# Shaping a minibinder against a NERD domain-containing protein

The target is a NERD domain-containing protein from Phaeodactylibacter sp., and the sequence used may be a single domain of it.

Target sequence: MAFEESRLRFNFLEGHWEHLVKYDEEKDYRKLEQSIPGTKGVDFIGISNHDIFFFEVKNYRGHKIASKQKIDELEIIVAQKVRDTLGGIVGGVRNSTNREESWQQHLKFLGDKKKRLNIVLWIEEDPRHRQPKEQNIYSQILTQKLKQHLSWLSCKVIVANKANNPIIDKLQVDFLPEH

Starting design: HDFNEFDFSLDDLYNGEGFLKNRDRLVKVLRASLERAQKAGDTEQAEEIEQFLKDLDEFAAEAQ

Here is the predicted structure of the unmutated complex.
């Protein structure tokens, strides 16, 4: 199954994923967002083995200037999206007419201490603006800051890109043409 | 909340005098976080922080 987001194609490898949703396009999420302006959900949700995954995508490739994100600004925004997504899943369990089983499975995993929640922040940057070693340090700073904002939630944080993909056995990403 | 006190970009980390000041603050915060992870028995977090400290030392050495 493949999702397209921000001119990237996310190829979720067959046999590895269950209850994959492009959450920001789901009717149940859209109802929440319309009811509470400023609500933001993550891009994708899926289950793999004993883990549930939330995906947030930031693609800065093709921009004329380097993407320079303040650590506090980006990780706080992502933490808020995680929080809002948790509430939206519960809302989906209670109100969905077409996706109830997926929301129920997502909620079941989220409430089970034997299941791991993984927050994947997928960030693509233009390599002309940041060397690989600099990107590695930035990713590690961002990982630790996001973990601290989510310290009330037992989760793993993964900051990844196509060049450094720790879940390549489950997910492969392609760049789509500009425009 | 130690990491939330970083209000600088990565570029600020590497700008001469700013690098030395911000690197020392980051190392101090990472060492405190490592101690907390070890005390809590969070082996995965401890290994992650140890790798981060190693990568930071290697980056600083190559910048000279």
């Amino acid at each position: 199954m493949a999702f397209e987001e921000s001119r990237l194609r996310f190829n979720f490898l067959e046999g590895h994923w269950e209850h994959l949703v492009k959450y920001d396009e789901e009717k149940d999420y859209r109802k929440l967002e319309q009811s509470i302006p400023g609500t933001k959900g993550v891009d994708f949700i899926g289950i793999s083995n004993h883990d549930i995954f939330f995906f947030e995508v930031k693609n800065y490739r093709g921009h004329k200037i380097a993407s320079k994100q303040k650590i506090d600004e980006l990780e706080i925004i992502v933490a808020q999206k995680v929080r809002d997504t948790l509430g939206g899943i519960v809302g989906g369990v209670r109100n969905s007419t077409n996706r109830e089983e997926s929301w129920q499975q997502h909620l079941k995993f989220l409430g089970d201490k034997k299941k791991r929640l993984n927050i994947v922040l997928w960030i693509e940057e233009d390599p002309r603006h940041r060397q690989p070693k600099e990107q590695n340090i930035y990713s590690q700073i961002l990982t630790q800051k996001l973990k601290q904002h989510l310290s009330w939630l037992s989760c793993k944080v993964i900051v990844a890109n196509k060049a450094n993909n720790p879940i390549i056995d489950k997910l492969q990403v392609d760049f789509l043409p500009e425009h | 909340h130690d990491f939330n006190e970083f209000d600088f970009s990565l570029d600020d980390l590497y700008n001469g005098e700013g690098f030395l000041k911000n690197r020392d603050r980051l190392v101090k915060v990472l060492r405190a976080s490592l101690e907390r992870a070890q005390k809590a028995g969070d082996t995965e977090q401890a290994e992650e922080i140890e790798q981060f400290l190693k990568d930071l030392d290697e980056f600083a050495a190559e910048a000279q």

The binder has 64 residues, so every higher residue number here belongs to the target. All structures and effects come from computational prediction, and none has been confirmed by experiment.

The starting design lies along the target helix running from Lys133 to Gln148. Binder helix 3 sets Phe52, Leu56 and Phe59 against a nonpolar strip around Ile137 and Ile141, while Leu13 and Leu26 also reach Ile141. Polar contacts flank this strip, including salt bridges from Glu44, Glu48 and Glu62. In the binder's N-terminal loop, Phe3 and Phe6 meet Gln148 and Lys145. In helix 1, Leu10 rests on Tyr138 and Asp11 pairs with Lys68.

Each step alters the working design, meaning the best one so far, and is compared with it.

## Helix 3 and the N-terminal loop

Step 1 changes Asp55 to Met, and the modelled interaction gets weaker. The aspartate hydrogen-bonds to the target's Asn136 and Gln140. Methionine lies against both and against Ile137, but without those bonds, and the backbone bond from Phe52 to Gln140 also disappears. Nonpolar contact seems a poor substitute beside these amides, and Asp55 stays.

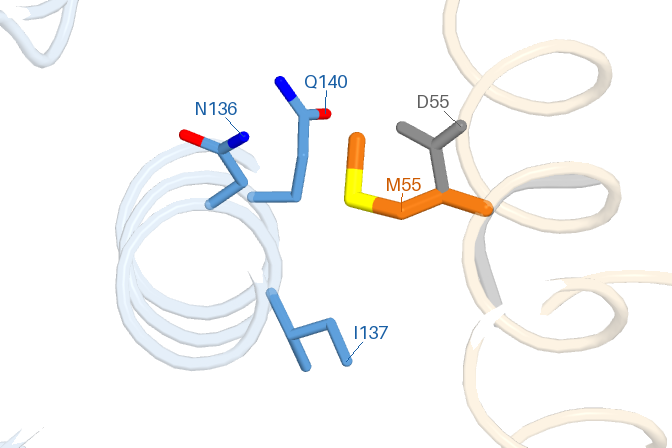
Asp55 to Met beside Asn136, Ile137 and Gln140, with the old side chain gray, the new one orange and target residues blue. Here and below, any dashes link polar atoms that lie close in one sampled model; the text counts only contacts that most of the models share.

Step 2 combines His1 to Gln, Phe6 to Leu and Phe52 to Leu, leaving the modelled interaction about the same. Position 1 has no steady partner either way, and Leu6 loses the hold on the target's Lys145. Leu52 keeps Gln140 and Ile141 but gives up Ile137 and Gln144. The smaller side chains appear tolerated together, but are not adopted.

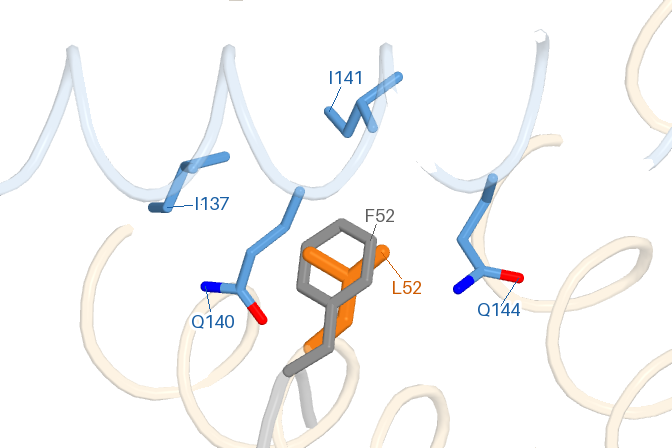
Phe52 to Leu, with the target's Ile137, Gln140, Ile141 and Gln144.

In step 3, Asn4 to Trp, Tyr14 to Val and Leu56 to Phe have little net effect on predicted stability. Trp4 finds no partner, and Phe56 sits on the target's Ile137 as leucine did. Tyr14 only grazed Glu134, whereas Val14 bonds through its backbone to Arg130. Phe19 gains contacts while Phe3, Leu10 and Leu26 lose some, perhaps an even trade. The working design is unchanged.

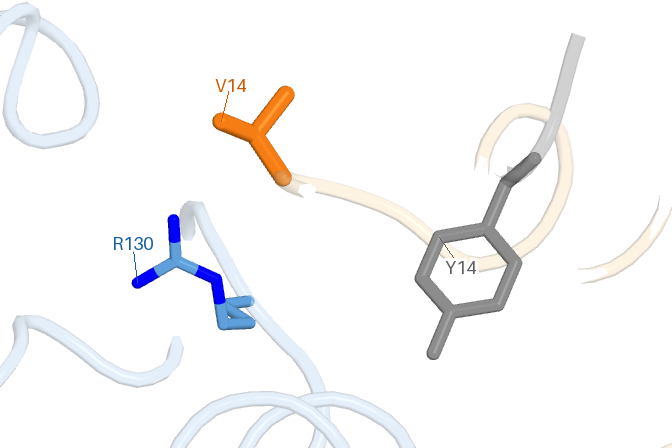
Tyr14 to Val near the target's Arg130, with the old binder laid onto the new pose.

Step 4 brings Asp2 to Ser, Leu26 to Tyr and Glu48 to Ala, which are predicted to destabilize the complex greatly. Position 2 had little contact to lose, but Tyr26 no longer reaches the target's Ile141. Ala48 forfeits a hydrogen bond to Gln144 and a salt bridge to Lys147, and Gln45 loses its bond to that lysine too. Leaving Lys147 without these partners is a plausible cost, though no replacement is isolated. The set is dropped.

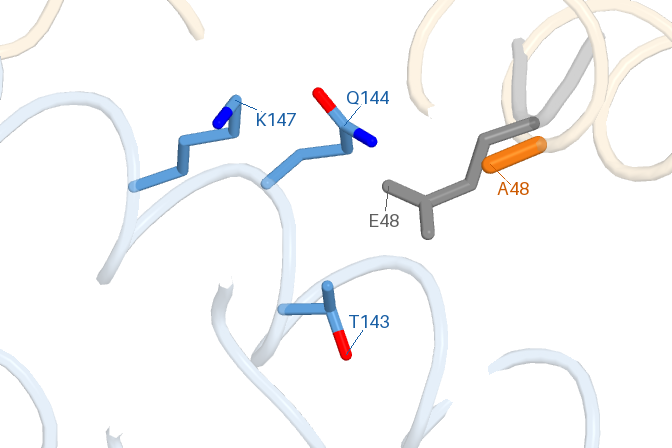
Glu48 to Ala, with the target's Thr143, Gln144 and Lys147.

With Gln45 to Met in step 5, the modelled interaction holds roughly steady. Hydrogen bonds to the target's Gln144 and Lys147 give way to packing against Lys147, whose long carbon chain can suit methionine. Scattered gains and losses elsewhere may balance out. Gln45 remains.

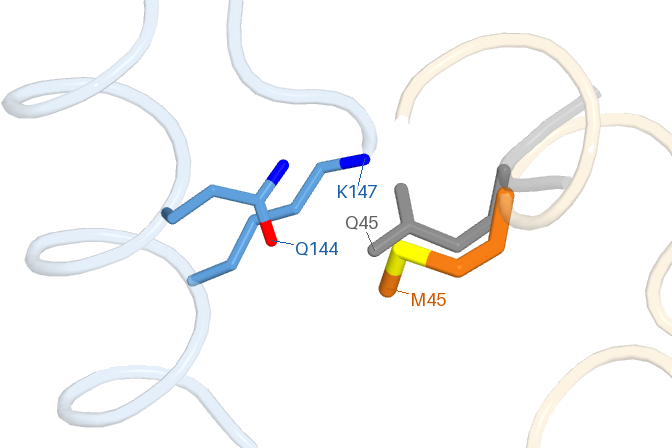
Gln45 to Met beside the target's Gln144 and Lys147.

Step 6 makes Phe3 to Met, Ser33 to Asp and Asp55 to Glu, and the modelled interaction gets much weaker, with no reliable placement of the binder. Previously Phe3 engaged the target's Gln148, Asp55 bonded to Asn136 and Gln140, and Ser33 had no steady partner. Given the uncertain pose, the new contacts cannot be read and the cause stays open. None is kept.

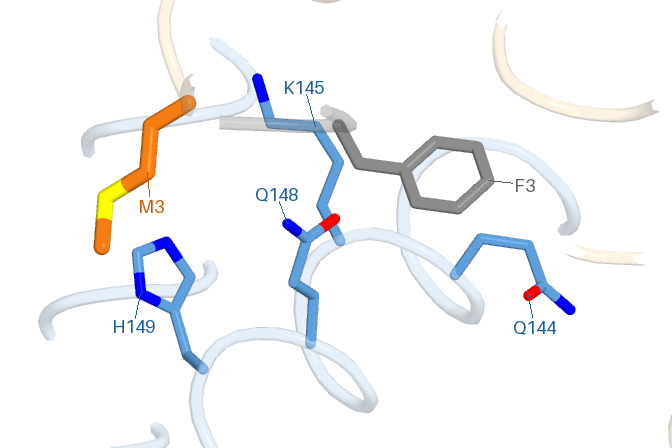
Phe3 to Met near the target's Gln144, Lys145, Gln148 and His149, with the variant laid onto the earlier design's pose.

In step 7, Asp2 to Tyr, Leu56 to Tyr and Glu62 to Ile are predicted to destabilize the complex. Tyr2 has no steady contact, and Tyr56 still covers the target's Ile137. Ile62 touches Lys133 but cannot form the glutamate's salt bridge. Glu58 takes up that pairing, so the lost charge is only a tentative explanation, especially as Phe3 and Leu26 also lose packing. The variant is set aside.

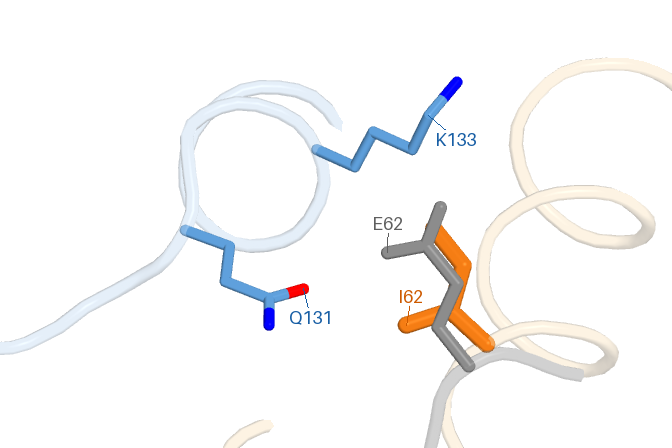
Glu62 to Ile, with the target's Gln131 and Lys133.

## Helix 1 and its neighbours

Step 8 changes Asp11 to Ala, and the modelled interaction gets much stronger. The aspartate formed a salt bridge with the target's Lys68. Alanine gives that up, but nestles against Lys68 and Ile71 and makes a backbone hydrogen bond to Asp72. Tyr14 now packs against Ile65 and Ile71, and the Phe6 backbone bonds to Gln148, although Leu10, Leu26 and Phe52 each shed some contact.

A likely reading is that a small, uncharged side chain lets helix 1 settle closer, where aspartate would bring its charge near the target's Asp72. Ala11 enters the working design.

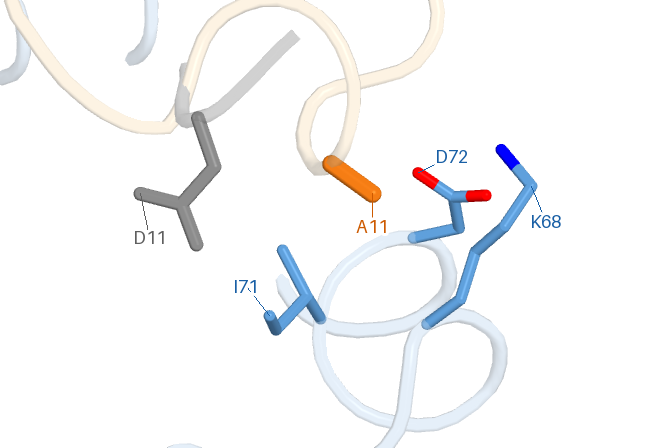
Asp11 to Ala beside the target's Lys68, Ile71 and Asp72, with the old binder laid onto the new pose.

Step 9 tries Phe6 to Trp, Tyr14 to Ile and Glu62 to Asp, which are predicted to destabilize the complex sharply. Trp6 still lies along the target's Gln144 and Lys145, though without the backbone bond to Lys145, and Asp62 keeps the Lys133 salt bridge. The largest change is at position 14. Tyrosine had been packing among Ile65, Ile71, His129 and Arg130, with hydrogen bonds to Glu125 and, through its backbone, Arg130. Isoleucine meets only Tyr138. Leu10 and Ala11 also leave Ile71, suggesting that helix 1 has shifted. The set is discarded.

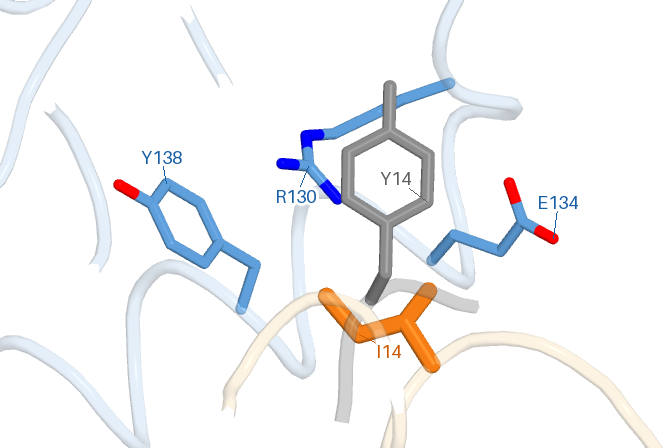
Tyr14 to Ile with the target's Arg130, Glu134 and Tyr138, the old binder laid onto the new pose.

After Glu5 to Lys, Tyr14 to Ser and Gln45 to Asn in step 10, the modelled interaction is far weaker. Position 5 only brushes the target's Gln148 in either form, and the shorter Asn45 reaches Lys147 but not Gln144. Ser14 retains just the backbone bond to Arg130, and Ala11 lifts away from Lys68 and Ile71. The missing ring may contribute, but its share cannot be separated. Nothing carries forward.

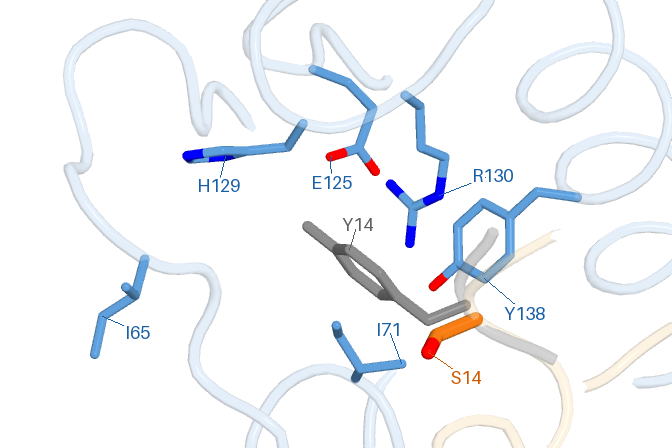
Tyr14 to Ser among the target's Ile65, Ile71, Glu125, His129, Arg130 and Tyr138.

## Along the target's Lys133 to Gln148 helix

Step 11 joins Phe6 to Leu, Ser9 to Lys and Ser33 to Arg, and together they are predicted to stabilize the complex. Leu6 preserves the packing on the target's Gln144 and Lys145 and the backbone bonds to Lys145 and Gln148. Lys9 trades serine's hydrogen bonds to Lys68 and Asp72 for packing on Asp72. Where Ser33 had no steady contact, the long arginine reaches from helix 2 to hydrogen-bond with Gln144 and Gln148. That is the clearest addition, though this step alone cannot assign credit. All three join the working design.

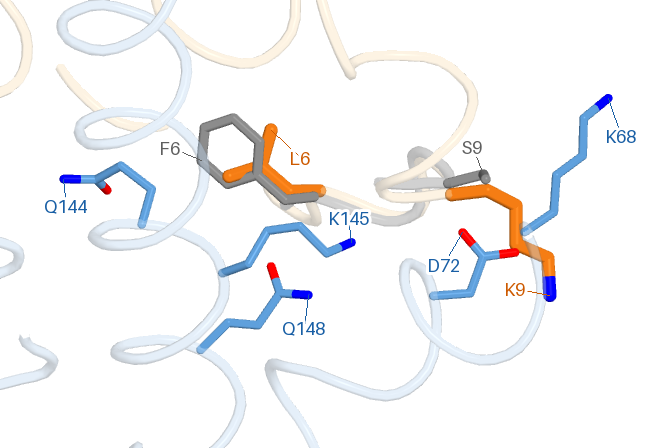
Phe6 to Leu and Ser9 to Lys, with the target's Lys68, Asp72, Gln144, Lys145 and Gln148.

Step 12 changes Asp55 to Asn, and the modelled interaction weakens greatly. Asparagine is similar in size but neutral, and keeps the bond to the target's Gln140 while losing the one to Asn136. Farther away, Leu10 and Ala11 lose packing. Taken with the methionine result, this suggests that a short carboxylate, able to accept hydrogen bonds from both amides, suits the site. Asp55 is retained.

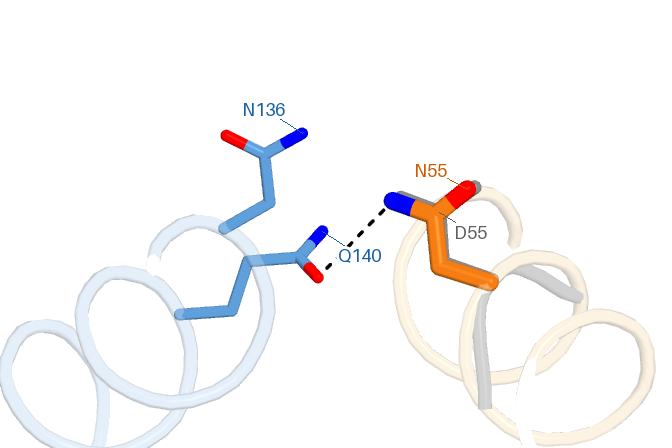
Asp55 to Asn beside the target's Asn136 and Gln140.

Phe19 to Tyr, in step 13, is predicted to destabilize the complex severely. In the working design, this phenylalanine sits among the target's Glu134, Ile137, Tyr138 and Ile141. Tyrosine has no steady contact at all, and Ala11 and Tyr14 lose some packing too. The added hydroxyl probably fits poorly in this largely nonpolar spot. Phe19 stays.

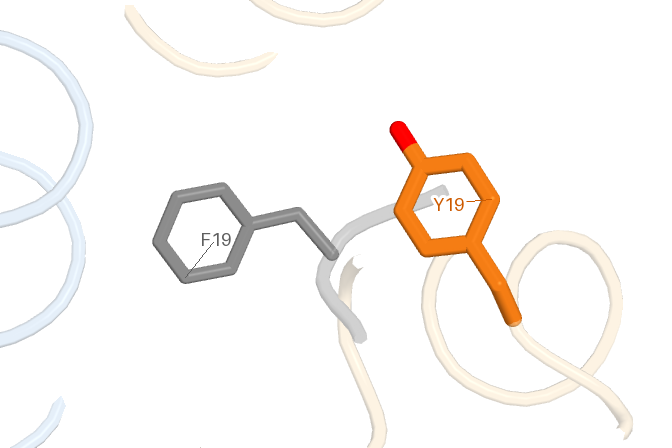
Phe19 to Tyr, with the old binder laid onto the new pose and no target residue close enough to be drawn.

Step 14 combines Leu10 to Met, Tyr14 to Glu and Phe52 to Leu, with no clear change in the modelled interaction. Met10 keeps the target's Tyr138, Leu142 and Lys145 and adds Ile141, but leaves Ile71, Asp72 and Glu75. Glu14 holds only the backbone bond to Arg130, Leu52 loses Gln144, and Ala11 loses its packing. Glu48 and Asp55 gain a little, yet the contacts do not explain why so much loss is tolerated. Tyr14 is evidently dispensable in some combinations. The working design stands.

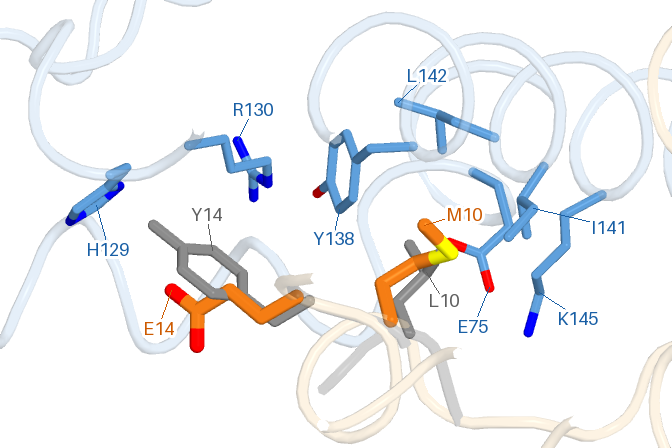
Leu10 to Met and Tyr14 to Glu, with the target's Glu75, His129, Arg130, Tyr138, Ile141, Leu142 and Lys145.

In step 15, Glu5 to Tyr makes the modelled interaction much weaker. The ring packs against the target's Gln148, which glutamate hardly touched, and Arg33 gains contacts nearby. Meanwhile Ala11 leaves Ile71 and Tyr14 leaves His129. Helix 1 may be disturbed, but similar losses were tolerated in step 14, so the cause is unclear. Glu5 is kept.

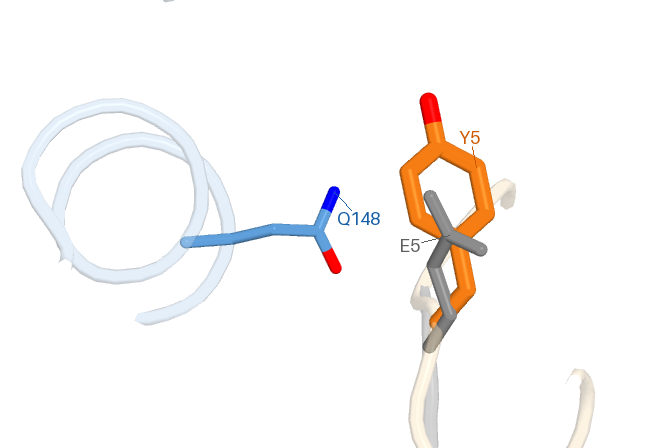
Glu5 to Tyr beside the target's Gln148.

Step 16 returns Arg33 to Ser, which is predicted to destabilize the complex substantially. The hydrogen bonds to the target's Gln144 and Gln148 vanish, and Ala11 and Tyr14 lose part of their hold. Because Leu6 and Lys9 remain, this isolates the arginine as important in this design, probably through its reach to both glutamines. Arg33 stays.

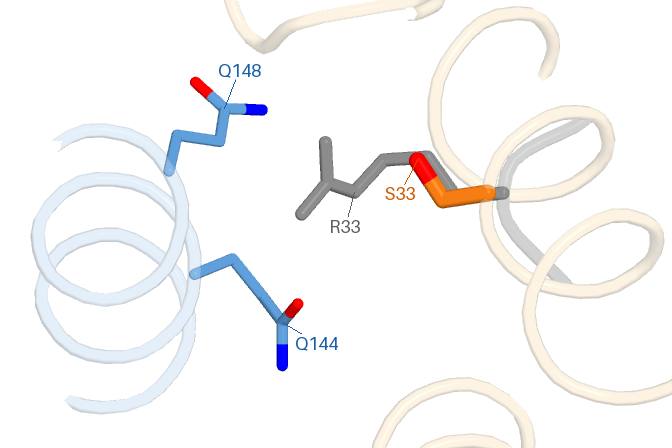
Arg33 to Ser, with the target's Gln144 and Gln148.

Step 17 makes Tyr14 to Phe, Asp55 to His and Leu56 to Met, and the modelled interaction becomes far weaker. Phe14, lacking the hydroxyl that could bond to the target's Glu125, moves to Glu134 and Ile137. His55 bonds to Gln140 but not Asn136, while Met56 keeps Ile137. Backbone bonds from Leu6 and Leu10 are lost as well. The changes at 14 and 55 could each contribute, and the set is not adopted.

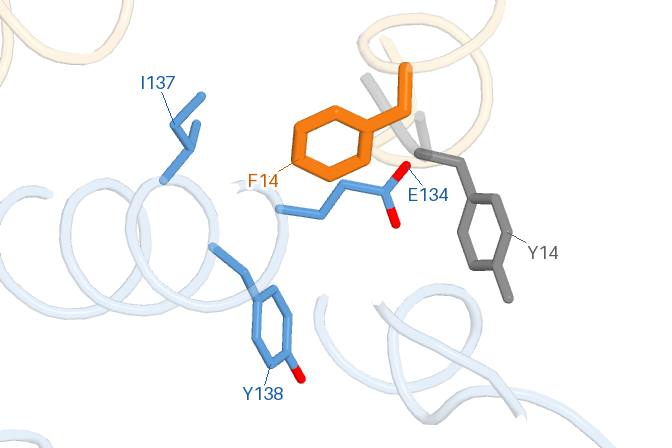
Tyr14 to Phe with the target's Glu134, Ile137 and Tyr138, the old binder laid onto the new pose.

## What the target wants

The best design comes from step 11 and carries Phe6 to Leu, Ser9 to Lys, Asp11 to Ala and Ser33 to Arg. Its interface is confidently modelled, and its predicted interaction is much stronger than that of the starting design.

Final design: HDFNELDFKLADLYNGEGFLKNRDRLVKVLRARLERAQKAGDTEQAEEIEQFLKDLDEFAAEAQ

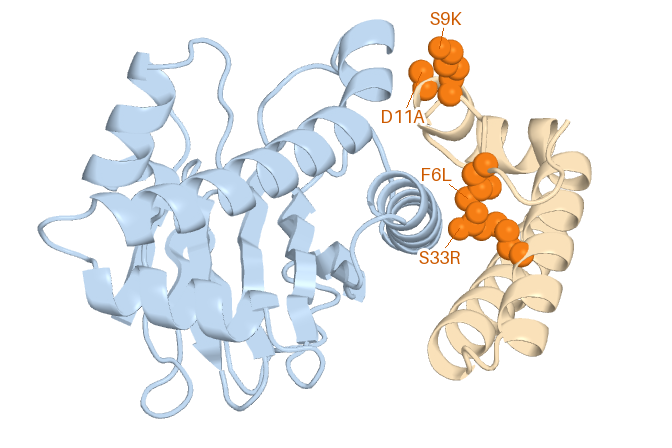
The whole final complex, with the target pale blue, the binder pale orange and side chains that differ from the start as orange spheres.

The predictions favor nonpolar cover over the target's Ile137, Tyr138 and Ile141, supplied by binder Leu10, Leu13, Phe19, Phe52, Leu56 and Phe59. Position 19 prefers phenylalanine to tyrosine, while 10, 52 and 56 accepted other hydrophobic residues in some combinations. Near the target's Ile71 and Asp72, a small alanine at 11 is favored over aspartate, even at the cost of a salt bridge. Tyr14 fits beside it and bonds to Glu125, though it was never replaced alone.

Around that core, the predictions favor Asp55 for the target's Asn136 and Gln140, and Arg33 for Gln144 and Gln148. Acidic residues at binder positions 44, 48 and 62 pair with basic target side chains, but their individual value is untested. Position 45 accepts glutamine or methionine, and Leu6 lies along Lys145 with its backbone bonded to the target.

The changes to avoid, by these predictions, are a hydroxyl on the ring at 19, a neutral substitute for Asp55, serine in place of Arg33 and tyrosine at 5.